# Side-chain choices in a minibinder for the BAZ2B DDT domain

The target was the DDT domain of chicken bromodomain adjacent to zinc finger domain protein 2B (BAZ2B).

Target sequence: GSTFSDCLMIVQFLRNFGKVLGFDVNTDVPSLSTLQEGLLNIGDSRGEVQDLLVKLVTAAVCDPGL

Its binding site was mostly helical and hydrophobic, including Phe13, Leu53, Val57, Ala60 and Val61, with charged groups at Asp6 and Arg46. The binder had 79 residues and three helices.

Starting design: SNPYEPSPAEKKRMQREAKAFAKALRKAKTKKERKRAIRMAKRIVDELMAVPIAPTPNEYILAFLFAAVDRLINLVMAQ

A model of the two together, with the target as the first chain:
Amino acid sequence: GSTFSDCLMIVQFLRNFGKVLGFDVNTDVPSLSTLQEGLLNIGDSRGEVQDLLVKLVTAAVCDPGL
Amino acid sequence: SNPYEPSPAEKKRMQREAKAFAKALRKAKTKKERKRAIRMAKRIVDELMAVPIAPTPNEYILAFLFAAVDRLINLVMAQ
Repeated sequence: GSTFSDCLMIVQFLRNFGKVLGFDVNTDVPSLSTLQEGLLNIGDSRGEVQDLLVKLVTAAVCDPGL
Repeated sequence: SNPYEPSPAEKKRMQREAKAFAKALRKAKTKKERKRAIRMAKRIVDELMAVPIAPTPNEYILAFLFAAVDRLINLVMAQ
């Protein structure tokens, strides 16, 4: 559904452009399953989603060096 | 070359708000506290998305970042 589409878009965008935006793609970008599980509050994955959100908002306000 | 980006003062204010958001989210213990923190992030992203952007590849990448953040906020808020 739209949740899956949104998660896929977010992960693929970050994997493709994360380095340009100042992310370490290997450490900062969750897998699709981690993102989906985090939105369902499963295990430690919620914390990973919250960490991602903090990183993205911080990048958005810091003019990510383009 | 983008005359519509936030002023330095506005950017610094948004950076302070983003730090406050991060602190509030990390300290949140309840669903209500988490939603309150997430609304802080939504205000910041709404302000960023209201600024006109130049039609350049770099500005499109930034616009997509803002959209991705907005979508993630909406998904988290739906919990």

All structures, and the effect of every variant on binding, were computed rather than measured. Each variant was built from and compared with the reference, the best design up to that point. Mutations always refer to the binder.

## Helix 3 and the contacts from helix 1

The variant combining Phe64Trp and Leu65Met in helix 3 ranked slightly worse than the starting design. Tryptophan kept the contact with target Phe13 and added Phe17, while methionine retained target Phe13, Leu21 and Ala60 and added Ala59 and Pro64. Touching more residues did not evidently mean fitting better.

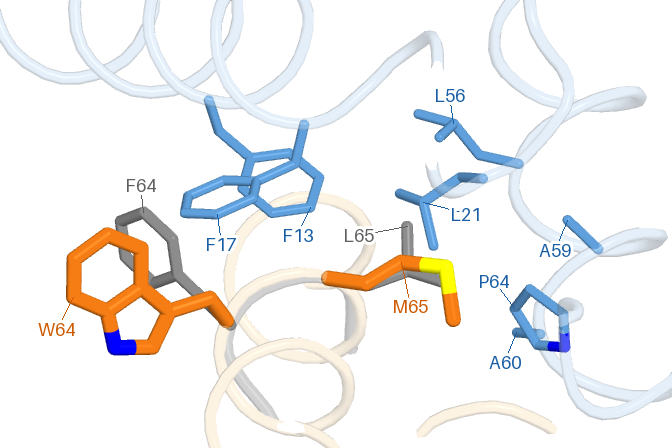
Leu65Met and Phe64Trp, with old side chains in gray, new ones in orange, and target residues including Phe13, Phe17 and Ala60 in blue. The close-ups each come from a single predicted structure, whose polar contacts are dashed; a bond that most other predictions lack is treated as absent in the text.

Gln15Ile with Ala22Tyr, both in helix 1, was predicted to be neutral. Isoleucine gave up glutamine's hydrogen bond to the backbone of target Val61 but lay against Val61 and Cys62, perhaps in compensation. Tyrosine, despite its bulk, met only target Val54, as alanine had.

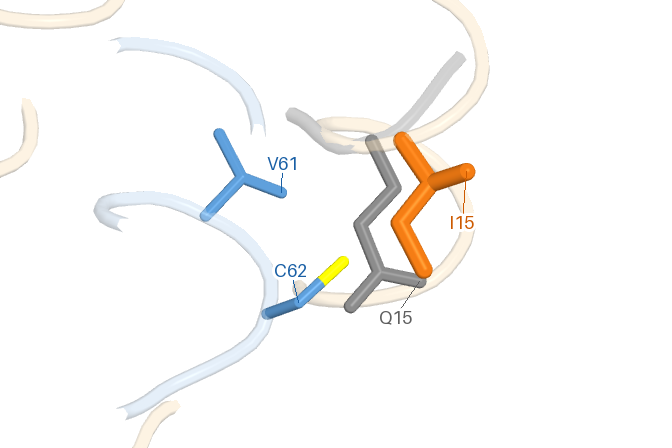
Gln15Ile beside target Val61 and Cys62.

Pairing Leu65Met with Val69Leu left the ranking about the same. Methionine again reached target Pro64, and the larger residue 69 extended from target Leu56 to Val57. This stretch of helix 3 appeared to tolerate exchanges among nonpolar side chains.

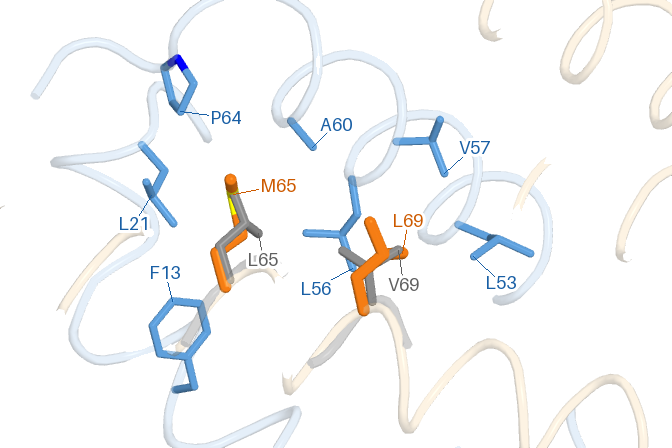
Leu65Met and Val69Leu with target Phe13, Leu56, Val57 and Pro64.

Gln15Lys and Gln79Asn together were predicted to be harmless. Lysine traded the hydrogen bond to target Val61 for added contact with Cys62. At the binder's C terminus, asparagine stayed against target Leu39 but lost the hydrogen bond to it, while its own backbone bonded to target Asn41.

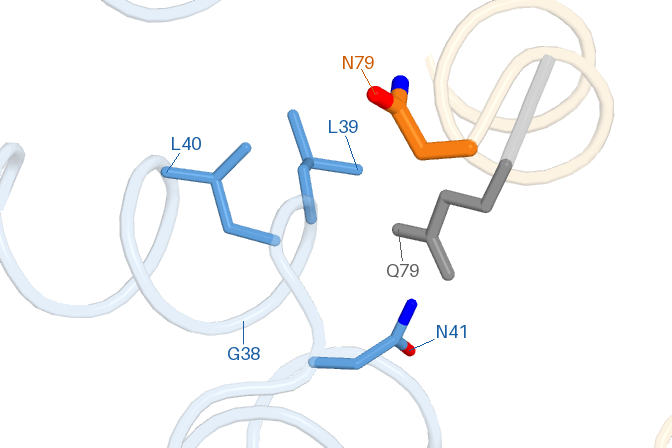
Gln79Asn near target Leu39 and Asn41.

## Helix 2 and the ends of helix 3

A variant carrying Arg34Tyr and Leu75Ile was predicted to weaken binding. In helix 2, tyrosine removed a positive charge near target Arg46 and touched Ile42 and Gln50. In helix 3, isoleucine kept leucine's target partners, Thr3, Asp6 and Leu39. These contacts did not explain the decline, although some packing elsewhere was lost.

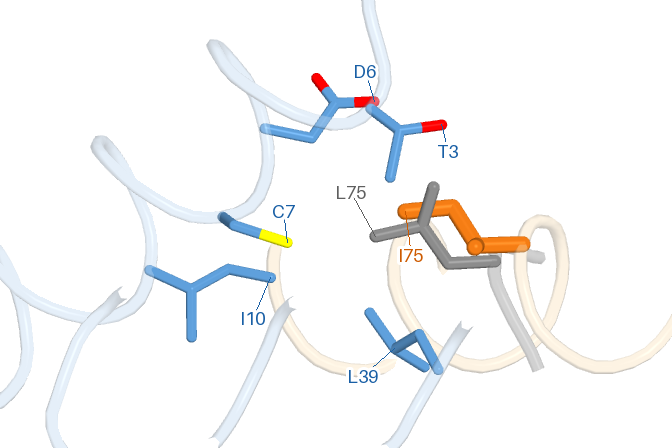
Leu75Ile facing target Thr3, Asp6 and Leu39.

Ala22Met with Leu72Ile was expected to hurt. Residue 22 still met target Val54, but residue 72, in helix 3, lost target Leu52 and Leu53 and held only Ile10. Isoleucine branches closer to the backbone than leucine and may have been the wrong shape to span this patch, though the mutation was not tested alone.

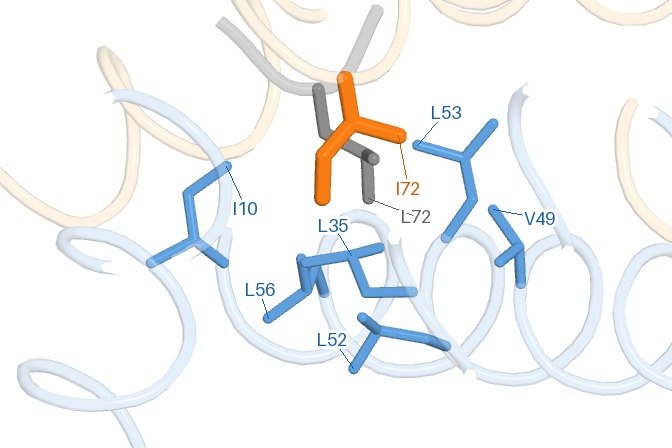
Leu72Ile among target Ile10, Leu52 and Leu53.

Asn58Val and Ile73Val, toward opposite ends of helix 3, ranked level with the reference. The valines preserved the contacts with target Leu66 and Leu53, respectively, suggesting some latitude at both positions.

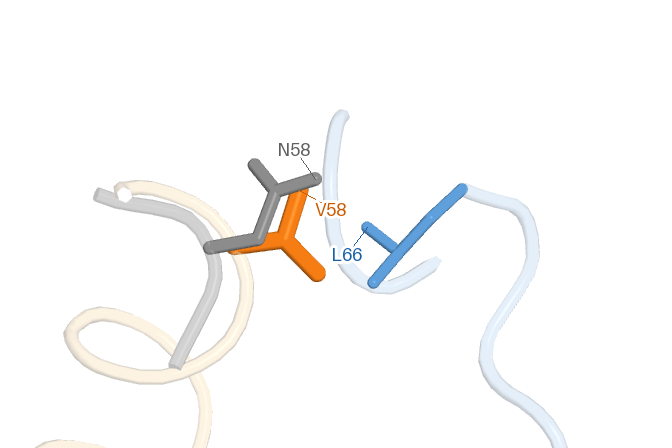
Asn58Val next to target Leu66.

The helix 2 pair Ile38Asp and Ile44Met ranked far worse. Binder Ile38 had grazed target Leu53, whereas aspartate made no lasting contact; methionine firmed up a marginal contact with target Val57. Binder Gln15 and Ala18 both lost hold of target Val61. A charge at a hydrophobic position may have disturbed the packing of the binder's helices, but methionine could also have contributed.

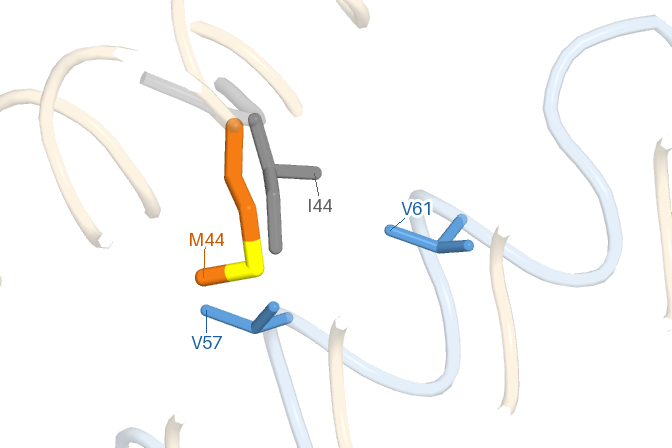
Ile44Met with target Val57 and Val61.

## The central hydrophobic surface and its rim

Glu47Lys with Phe64Gly ranked slightly better and replaced the starting design as the reference. Residue 47, in helix 2, had no stable target contact with either charge, and glycine surrendered most of the ring's contact with target Phe13. The contacts did not account for the gain, but the ring appeared dispensable.

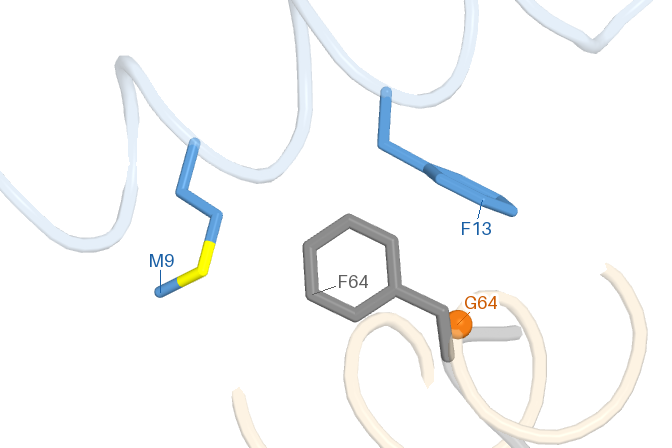
Phe64Gly opposite target Met9 and Phe13.

Adding Gln15Lys and Val69Thr was predicted to strengthen binding slightly, and both were carried forward. Lysine lost the hydrogen bond to target Val61 but lay against Val61 and Cys62, as glutamine did in this reference. Threonine, similar to valine in shape, kept target Leu56 and added Val57. Gln15Lys had earlier been part of a neutral pair, so its share was uncertain.

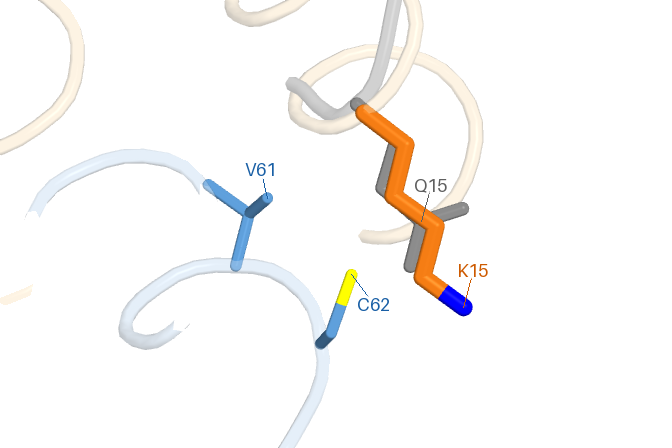
Gln15Lys alongside target Val61 and Cys62.

Leu48Trp combined with Leu65Thr was predicted to be strongly deleterious. In helix 2, leucine had rested on target Ala60, but tryptophan found no steady partner. Threonine kept target Phe13, Ala59 and Ala60 but no longer reached Leu21. Excess bulk at 48, a short polar residue on a hydrophobic patch at 65, or both could have been responsible.

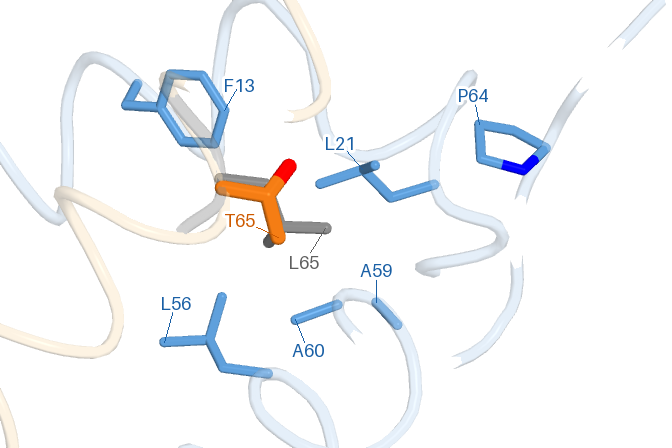
Leu65Thr with target Phe13, Leu21, Ala59 and Ala60.

Lys11Leu and Thr69Ile made little difference to the ranking. In helix 1, a salt bridge to target Asp63 gave way to nonpolar contact with Val61. Isoleucine touched target Leu56 and Val57 just as threonine had, suggesting that the hydroxyl group was not essential.

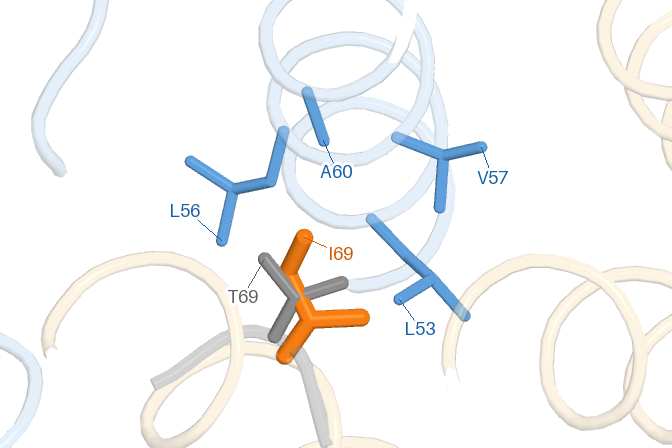
Thr69Ile near target Leu56 and Val57.

Met14Leu with Val76Met was expected to help slightly, and this variant became the reference. Leucine loosened the helix 1 contact with target Val61. Late in helix 3, valine had only brushed target Leu39 and Val49, whereas methionine settled against Val49, Gln50 and Leu53. Its longer, flexible chain was a plausible source of the gain, although the mutations were not separated.

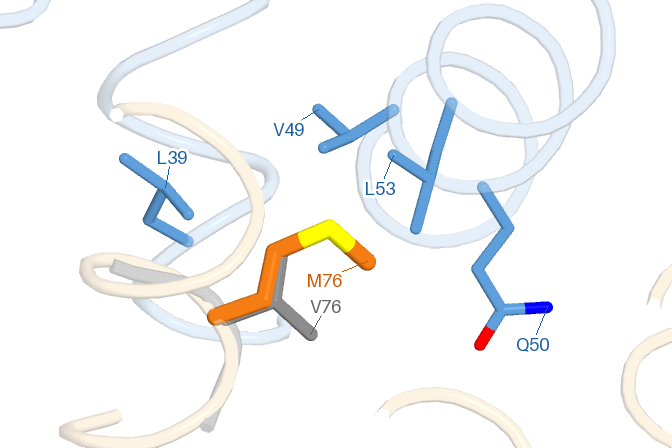
Val76Met among target Leu39, Val49, Gln50 and Leu53.

## Around target Ala60 and the periphery

Introducing Leu25Tyr and Phe66Trp gave a variant that ranked worse. Tyrosine, in helix 1, kept target Gln50 and added Leu53; tryptophan, in helix 3, stayed on target Ala60 and formed a hydrogen bond to its backbone. However, binder Ala22 lost target Val54 and binder Asn58 lost target Leu66, so the larger rings may have shifted other packing.

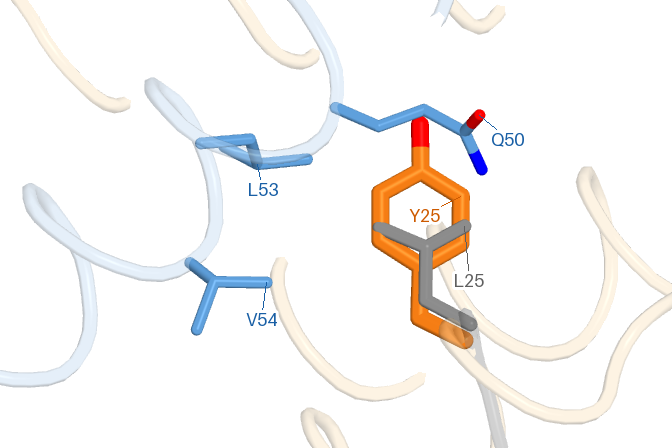
Leu25Tyr beside target Gln50, Leu53 and Val54.

Lys27Ala with Phe66Leu was predicted to be neutral. Residue 27, in helix 1, made no persistent target contact in either form. Leucine only skimmed target Ala60, where phenylalanine had packed, implying that this contact mattered little.

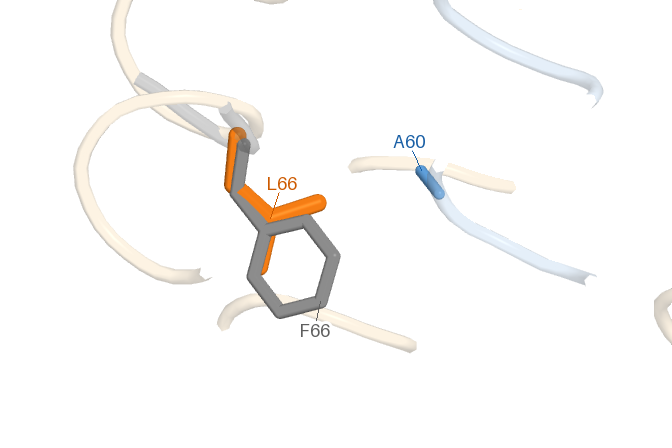
Phe66Leu and target Ala60.

Val51Tyr with Phe66Leu ranked about the same as the reference. Neither valine nor tyrosine at loop position 51 engaged the target steadily, and residue 66 again drew back from target Ala60 without apparent cost.

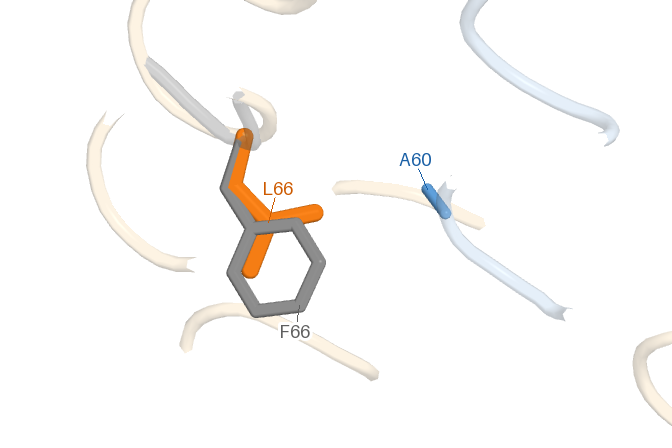
Phe66Leu near target Ala60.

The helix 1 mutations Lys11Asn and Leu14Tyr were predicted to be harmless. Lysine had no steady partner in this reference, while asparagine touched target Pro64, and tyrosine restored fuller contact with target Val61. Losses elsewhere, including that between binder Ile44 and target Val57, may have offset these additions.

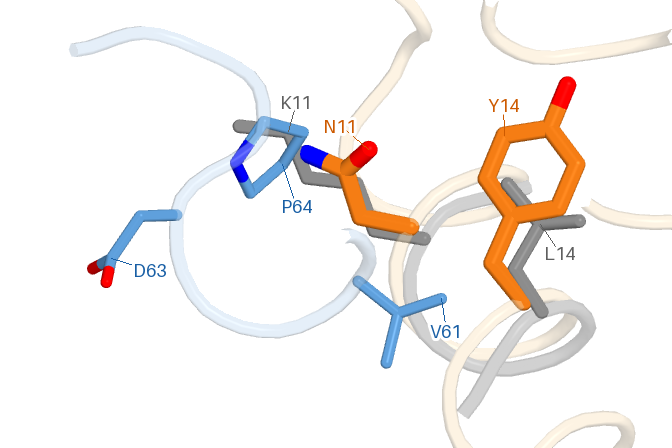
Leu14Tyr and Lys11Asn with target Val61, Asp63 and Pro64.

Arg26Lys with Phe66Leu was expected neither to help nor to hurt. Residue 26, in helix 1, kept its charge and still lacked a stable target contact, and leucine made only glancing contact with target Ala60. A new salt bridge from binder Lys15 to target Asp63 brought no evident net benefit.

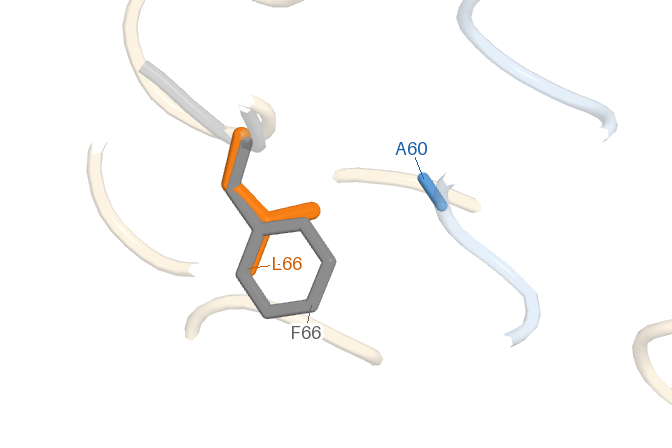
Phe66Leu opposite target Ala60.

Combining Ile38Leu with Phe66Leu was predicted to be neutral. Contact with target Ala60 thinned again, and residue 38 still only grazed target Leu53. The contrast with the aspartate variant was consistent with position 38 needing a nonpolar side chain for the binder's own fold.

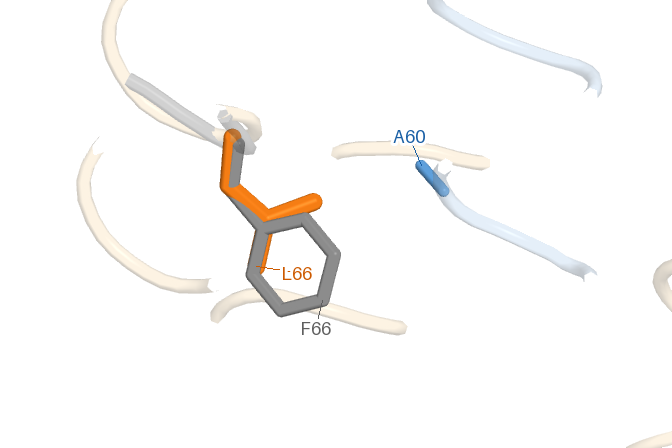
Phe66Leu beside target Ala60.

## The interface as a whole

The best design carried Met14Leu, Gln15Lys, Glu47Lys, Phe64Gly, Val69Thr and Val76Met. Although each retained step was slight, it ranked far better than the starting design, and its interface was predicted with confidence.

Final design: SNPYEPSPAEKKRLKREAKAFAKALRKAKTKKERKRAIRMAKRIVDKLMAVPIAPTPNEYILAGLFAATDRLINLMMAQ

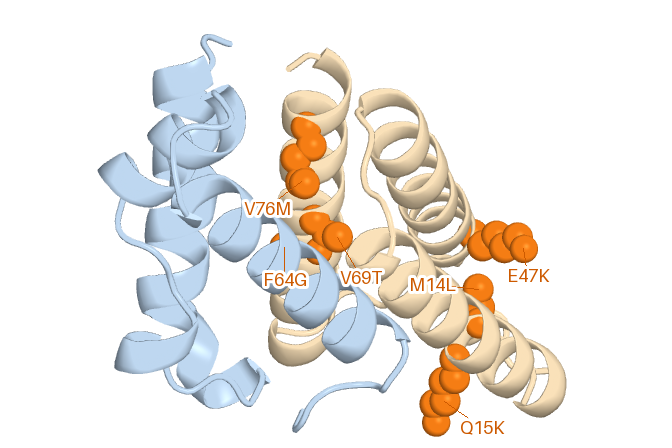
The final complex, with the target in pale blue, the binder in pale orange and side chains that differ from the start as orange spheres.

The predictions favored a largely nonpolar face centered on binder helix 3. Leucine at 65 covered target Phe13, Leu21, Ala59 and Ala60; leucine at 72 spanned target Ile10, Leu52 and Leu53; and leucine at 75 met target Leu39. A long, flexible methionine suited position 76. Binder Phe21 and Ile61 supplied further packing and Arg71 a salt bridge to target Asp6, though none of these was varied. Position 69 accepted small or medium uncharged residues, and neither 64 nor 66 required a ring.

Because mutations came in pairs, the features to avoid remained inferences. The predictions disfavored variants with a charge at 38, a short polar residue at 65, isoleucine at 72 or 75, or larger aromatic groups at 25, 48 and 66. Overall, they favored side chains that fitted the hydrophobic surface while preserving the packing around them.